# Substitutions in a minibinder against a DjlA N-terminal domain protein

The starting design was a 90-residue minibinder that laid its β-strands and their adjoining loops against helices and a loop of the target, a bacterial co-chaperone DjlA N-terminal domain-containing protein.

Target sequence: MLSEEKKILLLLHLIIFNYHGLDESERKLLIDLAAKHDAEEELTWAYSMMGNDYYSSHENIHNWFNERIKEIGTEKKLSYLSTVWQASVSKGFISEMEATAMLKIAHNWGIQKELLTLIRKK

Starting design: MSKLLKLLLYLKELGKRGVTEEDLEEIPEMSEDVVVLPVIQRSKDDPYTFIIIAPNDIEEEDIEALNEIGEKIYENDEYSIYLVRLKRRR

Computed backbone of the complex, before any changes:
């Protein structure tokens, strides 16, 4: 995986999970994900992008994604979002804000139909 | 009566009397056009919450029922997302 791909993956999980602050299971999930992809530096970077003000950082993070999604194909976009969805299922819950954020991102990336098809099958 | 309308009327009745965890186990799987997601708030005191994702072109009766029991929190040109909160029964 390229470093930018690792950044996309980790930052995506972080912005979706950190709505109310990360709980212990979500922190462990991010650590395990970073270790799986040899992406510990990219996880540290993702935390720095989030900062202390969730709402202010959220807007900057969406702008960061918008600059980059044009170069990402539909299959890879769906892979990123499906990975976050599967991580949410594995922790046993998803909040309304996490689900809404994921669906808004899917719409902005032009893959909302594909994501909805995937989540209905589960 | 559509499967969606049956579900919405059931949720409306549950909302009036309060919801137990057993009630939630009986919520049916929806049609391929509508997604119902049970959402657990991180607080034990939060109401039971559902996200209902529905195409914009569903029947007007279904839309009326959705707006009666829930709140539209998002919409785009293809679908709308409704948040339904049901109080817990002690």

On the binder's strands, Ile53 and Ile81 met target Leu103, Tyr74 lay against target Lys104, and Tyr79 reached target Gln112 and Leu116. Binder Val39, Ile51, Leu83 and Arg85 gathered around target Glu96, while binder Ile40 touched target Phe93. Elsewhere, binder Asn76 rested on target His107, and binder Glu32 and Val35 engaged target Arg120.

All structures and outcomes here are computed predictions, untested by experiment. Each round made substitutions in the best design so far, called the reference.

## Round 1: L37F and V39Y

The L37F/V39Y variant was predicted to bind less tightly than the starting design, which remained the reference. Binder Leu37 had rested on target Trp85, and Val39 on target Ser95 and Glu96. The variant could not be placed reliably, so crowding by the larger aromatic rings is only a possible explanation.

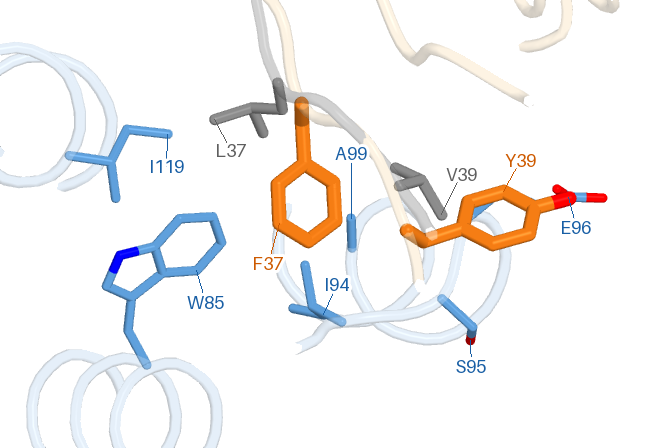
L37F and V39Y are overlaid on the earlier pose, with old side chains gray, new ones orange, and target residues including Trp85, Ser95 and Glu96 blue. In every panel, a dashed line is a polar contact in that particular model; a bond that most other predictions lack is treated as absent in the text.

## Round 2: E32H and N76H

What E32H and N76H did to predicted binding was weaken it. Binder Glu32 had hydrogen-bonded through its backbone to target Arg120, and Asn76 had touched target His107. No dependable pose emerged. Removing an acid near the arginine or adding a ring beside the histidine could each have been responsible.

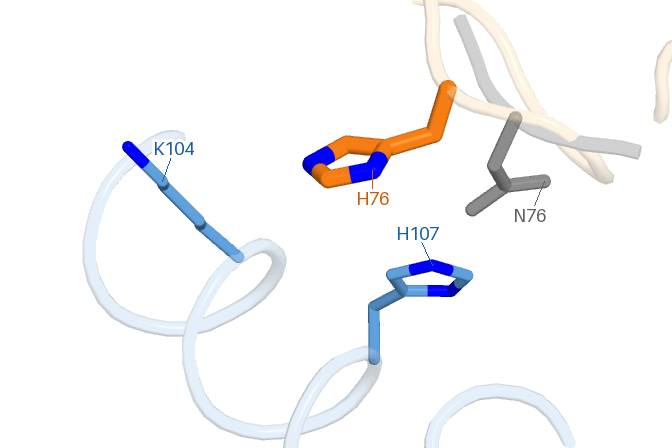
N76H is shown with target Lys104 and His107.

## Round 3: N76D

Following N76D, predicted binding was greatly enhanced, and this variant became the reference. Binder Asp76 kept the contact with target His107 and added a hydrogen bond to target Gln112, while its neighbour Asp77 gained one to His107. Binder Ile73 and Tyr74 picked up target Glu96 and Leu103 respectively, although some packing was lost, including that of binder Ile53 on Leu103.

Aspartate has nearly the shape of asparagine but is charged and a stronger hydrogen-bond acceptor, which probably helped seat this loop against the target helices.

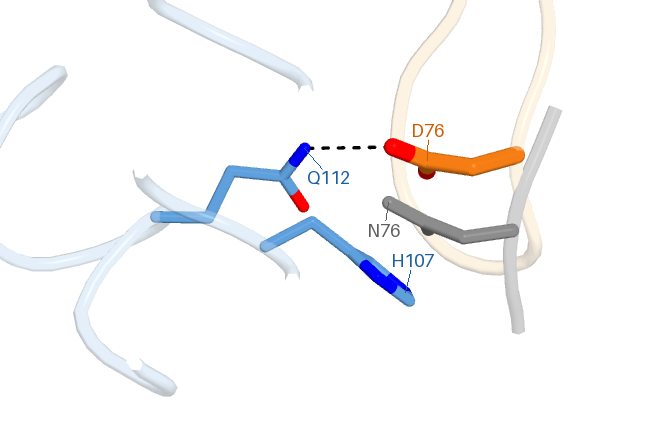
N76D is shown with target His107 and Gln112.

## Round 4: I51M

The I51M variant was predicted to bind about as tightly as the reference and was not kept. Binder Ile51 had touched target Glu96, and the longer methionine also reached target Ile94 and Ala99. Binder Ile81, however, lost target Thr100. That loss, or the cost of ordering a flexible side chain, may have cancelled the extra packing.

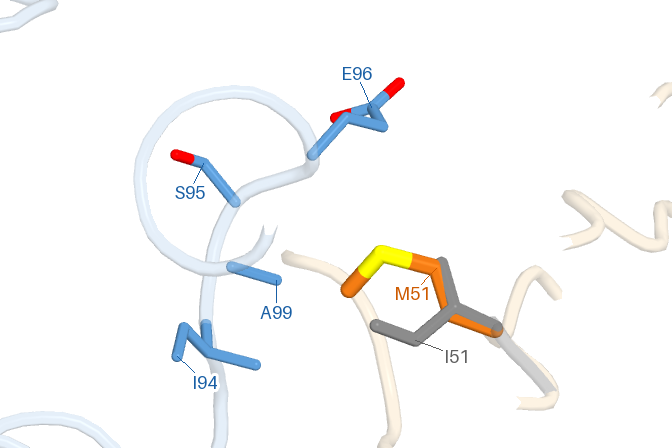
I51M is shown with target Ile94, Ser95, Glu96 and Ala99.

## Round 5: E32D and D77P

Together, E32D and D77P weakened predicted binding severely. Binder Glu32 had only grazed target Arg120, whereas Asp77 had hydrogen-bonded to target His107. Proline cannot supply that side-chain bond and restricts the backbone, so it may have disturbed the loop. The variant's pose was uncertain, however, and the shorter acid could also have contributed.

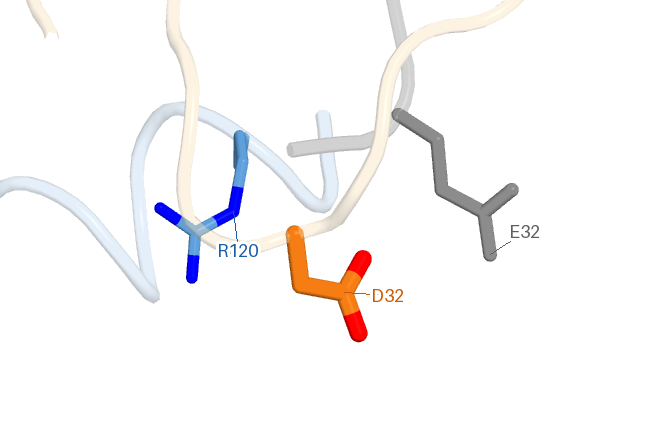
E32D is overlaid on the earlier pose beside target Arg120.

## Round 6: V39R and D76T

After V39R and D76T, computed binding was reduced. Binder Val39 had been at the margin of the target loop, and arginine there formed a salt bridge with target Glu96. Binder Thr76 still touched target His107 but made no bond to target Gln112. Binder Asp77 also lost its bond to His107, and Tyr74 its contact with target Leu103. Much of what had arrived with N76D was thus undone, and the salt bridge apparently did not compensate.

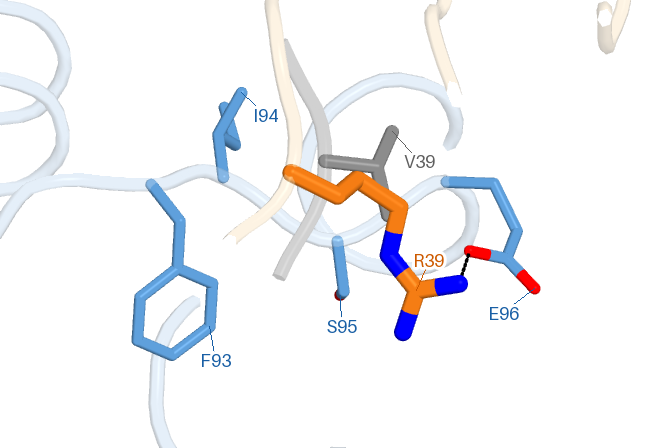
V39R is shown with target Phe93, Ile94, Ser95 and Glu96.

## Round 7: I81Q

The I81Q variant was modelled as binding less tightly than the reference. Binder Ile81 had packed against target Thr100 and Leu103. Glutamine kept the leucine contact and hydrogen-bonded to the threonine, while binder Ile73 came away from target Glu96. The new bond probably did not repay the cost of taking an amide out of water at a site suited to a hydrophobic side chain.

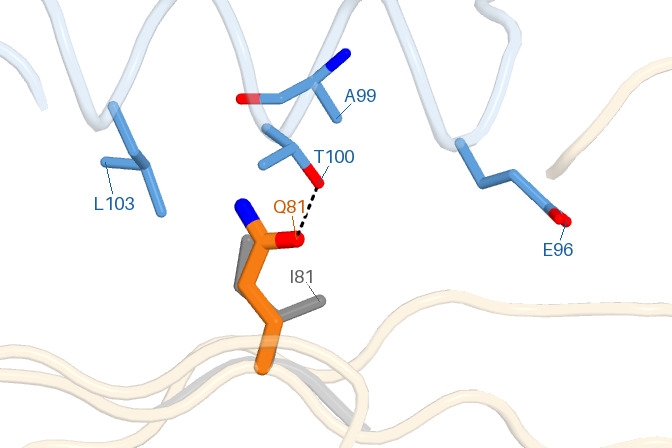
I81Q is shown with target Glu96, Ala99, Thr100 and Leu103.

## Round 8: D33G and Y79W

The effect of D33G and Y79W was to weaken predicted binding sharply. Binder Asp33 had scarcely reached target Arg120, while Tyr79 had lain against target Gln112 and Leu116. There was no trustworthy pose to inspect. The indole may have been too bulky, or glycine may have loosened the binder's second helix.

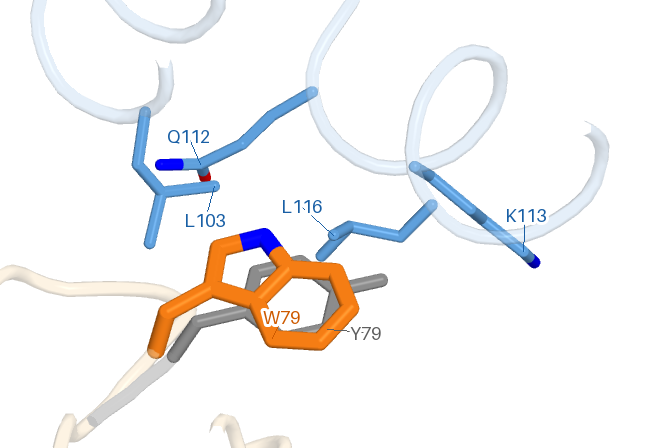
Y79W is overlaid on the earlier pose among target Leu103, Gln112, Lys113 and Leu116.

## Round 9: Y74A

Following Y74A, predicted binding was greatly reduced. Binder Tyr74 had spanned target Thr100, Leu103 and Lys104, a stretch of helix that a methyl group cannot cover. The variant could not be positioned with confidence, but this lone substitution showed that the tyrosine mattered, most likely through its broad packing surface.

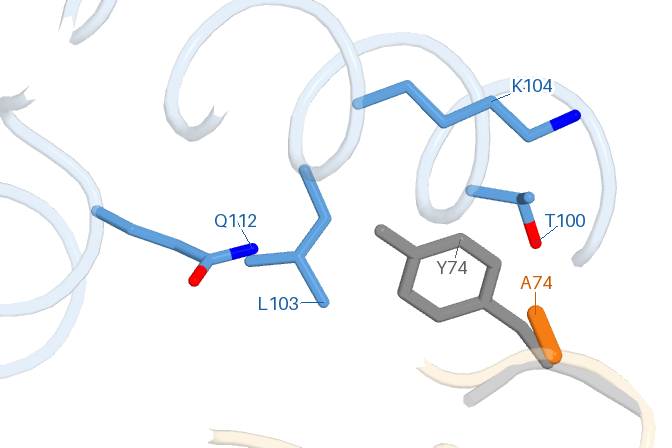
Y74A is overlaid on the earlier pose with target Thr100, Leu103, Lys104 and Gln112.

## Round 10: I40V and I51R

The I40V/I51R variant was predicted to bind far less tightly than the reference. Shortening binder Ile40 preserved its contact with target Phe93 but gave up target Ser95. Binder Arg51 stayed against target Glu96 and hydrogen-bonded to the backbone of target Ile94, while binder Ile81 lost target Thr100. Confining a charge without forming a salt bridge may have been costly, though neither substitution was tested alone.

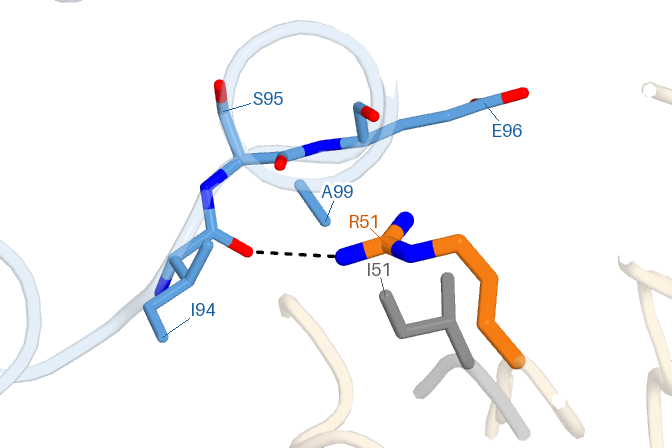
I51R is shown with target Ile94, Ser95, Glu96 and Ala99.

## Round 11: V35Y

V35Y left predicted binding essentially as it was, and the reference stood. Tyrosine touched target Leu116 and Arg120 just as valine had, and binder Val34 gained a backbone hydrogen bond to that arginine. This loop position seemed to have room for a ring without profiting from it.

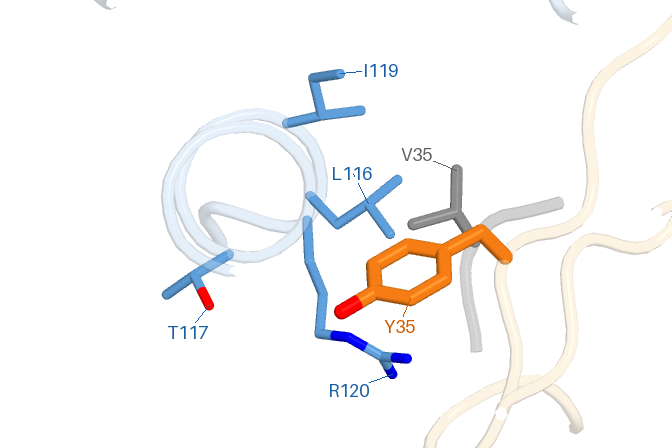
V35Y is shown with target Leu116, Thr117, Ile119 and Arg120.

## Round 12: D33A and I40M

With D33A and I40M, computed binding fell steeply. Binder Ala33 lost the aspartate's faint contact with target Arg120. Binder Met40 exchanged packing on target Phe93 and Ser95 for a main-chain hydrogen bond with target Ile94.

The neighbours rearranged too. Binder Thr49 took over target Glu96 from Ile51 and Ile73, and binder Ile73 replaced Tyr74 on target Thr100. This suggests a poorer seating of the strands, which cannot be assigned to either substitution.

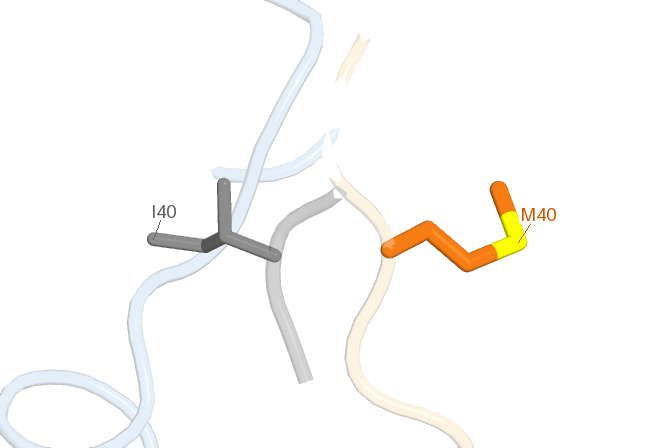
I40M is shown with the old binder overlaid on the new pose and no target residue near enough to draw.

## Round 13: Y74N and D77L

The Y74N/D77L variant was predicted to bind much less tightly than the reference. It removed both the binder ring that covered target Thr100, Leu103 and Lys104 and the carboxylate that bonded to target His107. No reliable pose resulted. The outcome agreed with Y74A in suggesting a need for a large side chain at binder position 74, although the leucine's share remained unknown.

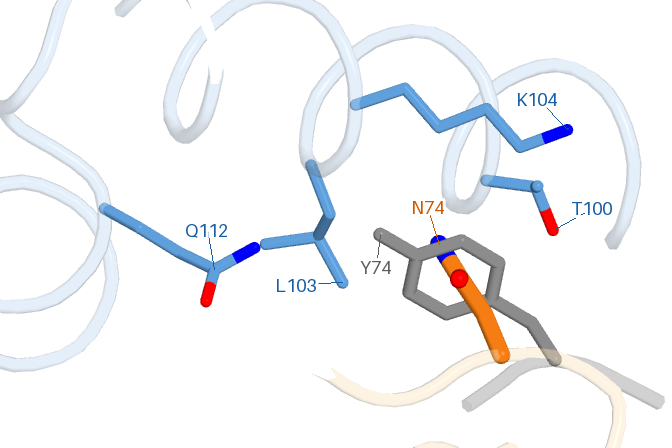
Y74N is shown with target Thr100, Leu103, Lys104 and Gln112.

## Round 14: I40V and D77E

What I40V and D77E did was weaken modelled binding. Binder Val40 again kept target Phe93 and lost Ser95. Binder Glu77 touched target His107 without the aspartate's hydrogen bond, so charge alone did not appear to preserve that interaction. Either loss could explain the decline. Round 10 shared I40V and fared worse, suggesting that I51R was more damaging than D77E.

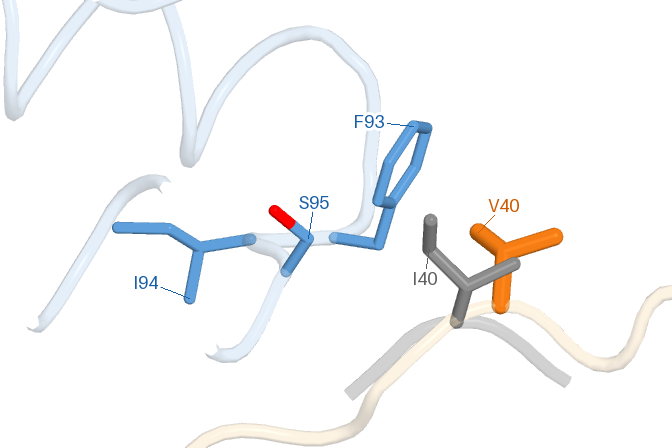
I40V is shown with target Phe93, Ile94 and Ser95.

## Round 15: D33E and V36P

Following D33E and V36P, predicted binding was enhanced, and both passed into the new reference. Their own contacts did not explain it: binder Glu33 only brushed target Arg120, as aspartate had, and neither valine nor proline at binder position 36 held a lasting contact.

Instead, the pose shifted. The backbones of binder Ser31 and Pro38 gained hydrogen bonds to target Arg120, and binder Leu37 moved from target Trp85 onto that arginine. Binder Ile40 and Ile73 released target Phe93 and Glu96 respectively. Proline may have favoured a loop shape that offered backbone carbonyls to the arginine, but its effect was not separated from the glutamate's.

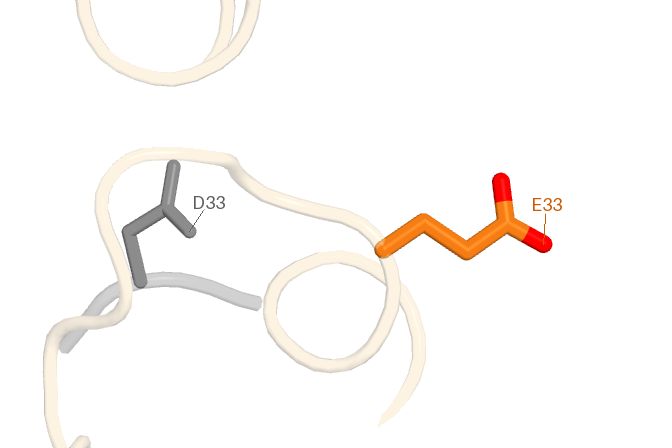
D33E is shown with the old binder overlaid on the new pose and no target residue within drawing range.

## Round 16: V34E

The V34E variant was predicted to bind less tightly than the reference and was set aside. Binder Val34 had hydrogen-bonded through its backbone to target Arg120. Glutamate made no persistent target contact, and binder Pro38 lost its bond to the arginine as well. An acid near an arginine might look attractive, but here it probably altered the loop geometry on which those bonds depended.

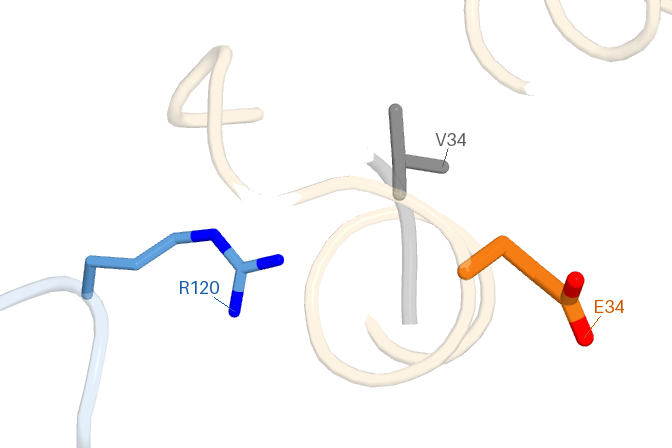
V34E is shown with target Arg120.

## The final design: D33E, V36P and N76D

The best design was the one from round 15, carrying D33E, V36P and N76D. It was predicted to bind far better than the start, with a confidently modelled interface.

Final sequence: MSKLLKLLLYLKELGKRGVTEEDLEEIPEMSEEVVPLPVIQRSKDDPYTFIIIAPNDIEEEDIEALNEIGEKIYEDDEYSIYLVRLKRRR

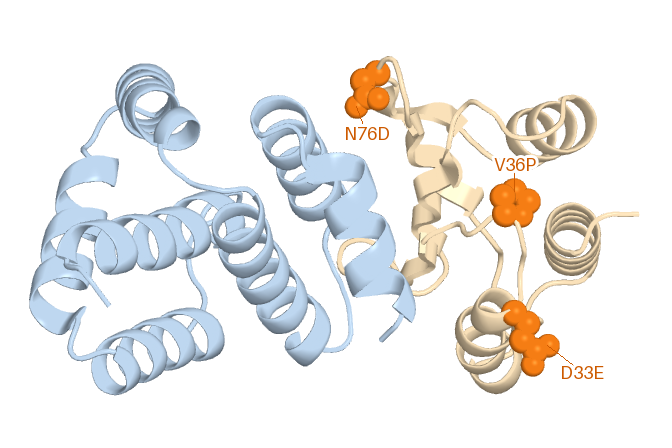
The final complex is shown with the target pale blue, the binder pale orange, and the side chains changed by D33E, V36P and N76D as orange spheres.

## What this target wants from a binder

The predictions favoured hydrophobic and aromatic side chains against the target helices: binder Ile53, Tyr74, Tyr79 and Ile81 over the surface around target Thr100, Leu103 and Leu116. Beside that patch they favoured short acids, with binder Asp76 bonding to target Gln112 and Asp77 to target His107. Single substitutions gave the clearest support for Tyr74, Asp76 and Ile81.

Target Arg120 was best served by binder backbone, at Ser31, Val34 and Pro38, with Leu37 and Val39 packed alongside. At the target loop, the final pose placed the backbones of binder Arg42 and Lys44 against target Ile94, and Lys44 formed a salt bridge with target Glu98, though neither binder position was varied. Nearby, binder position 51 accepted either isoleucine or methionine.

The predictions argued against shrinking binder Tyr74, putting an amide in place of Ile81, or making Val34 acidic. Less directly, because the substitutions came in pairs, they disfavoured arginine at binder position 51, tryptophan at 79, and replacing Ile40, Asp76 or Asp77. An added salt bridge or hydrogen bond was no guarantee of tighter predicted binding, and both improvements came from changes in or beside binder loops that brought neighbouring residues into play.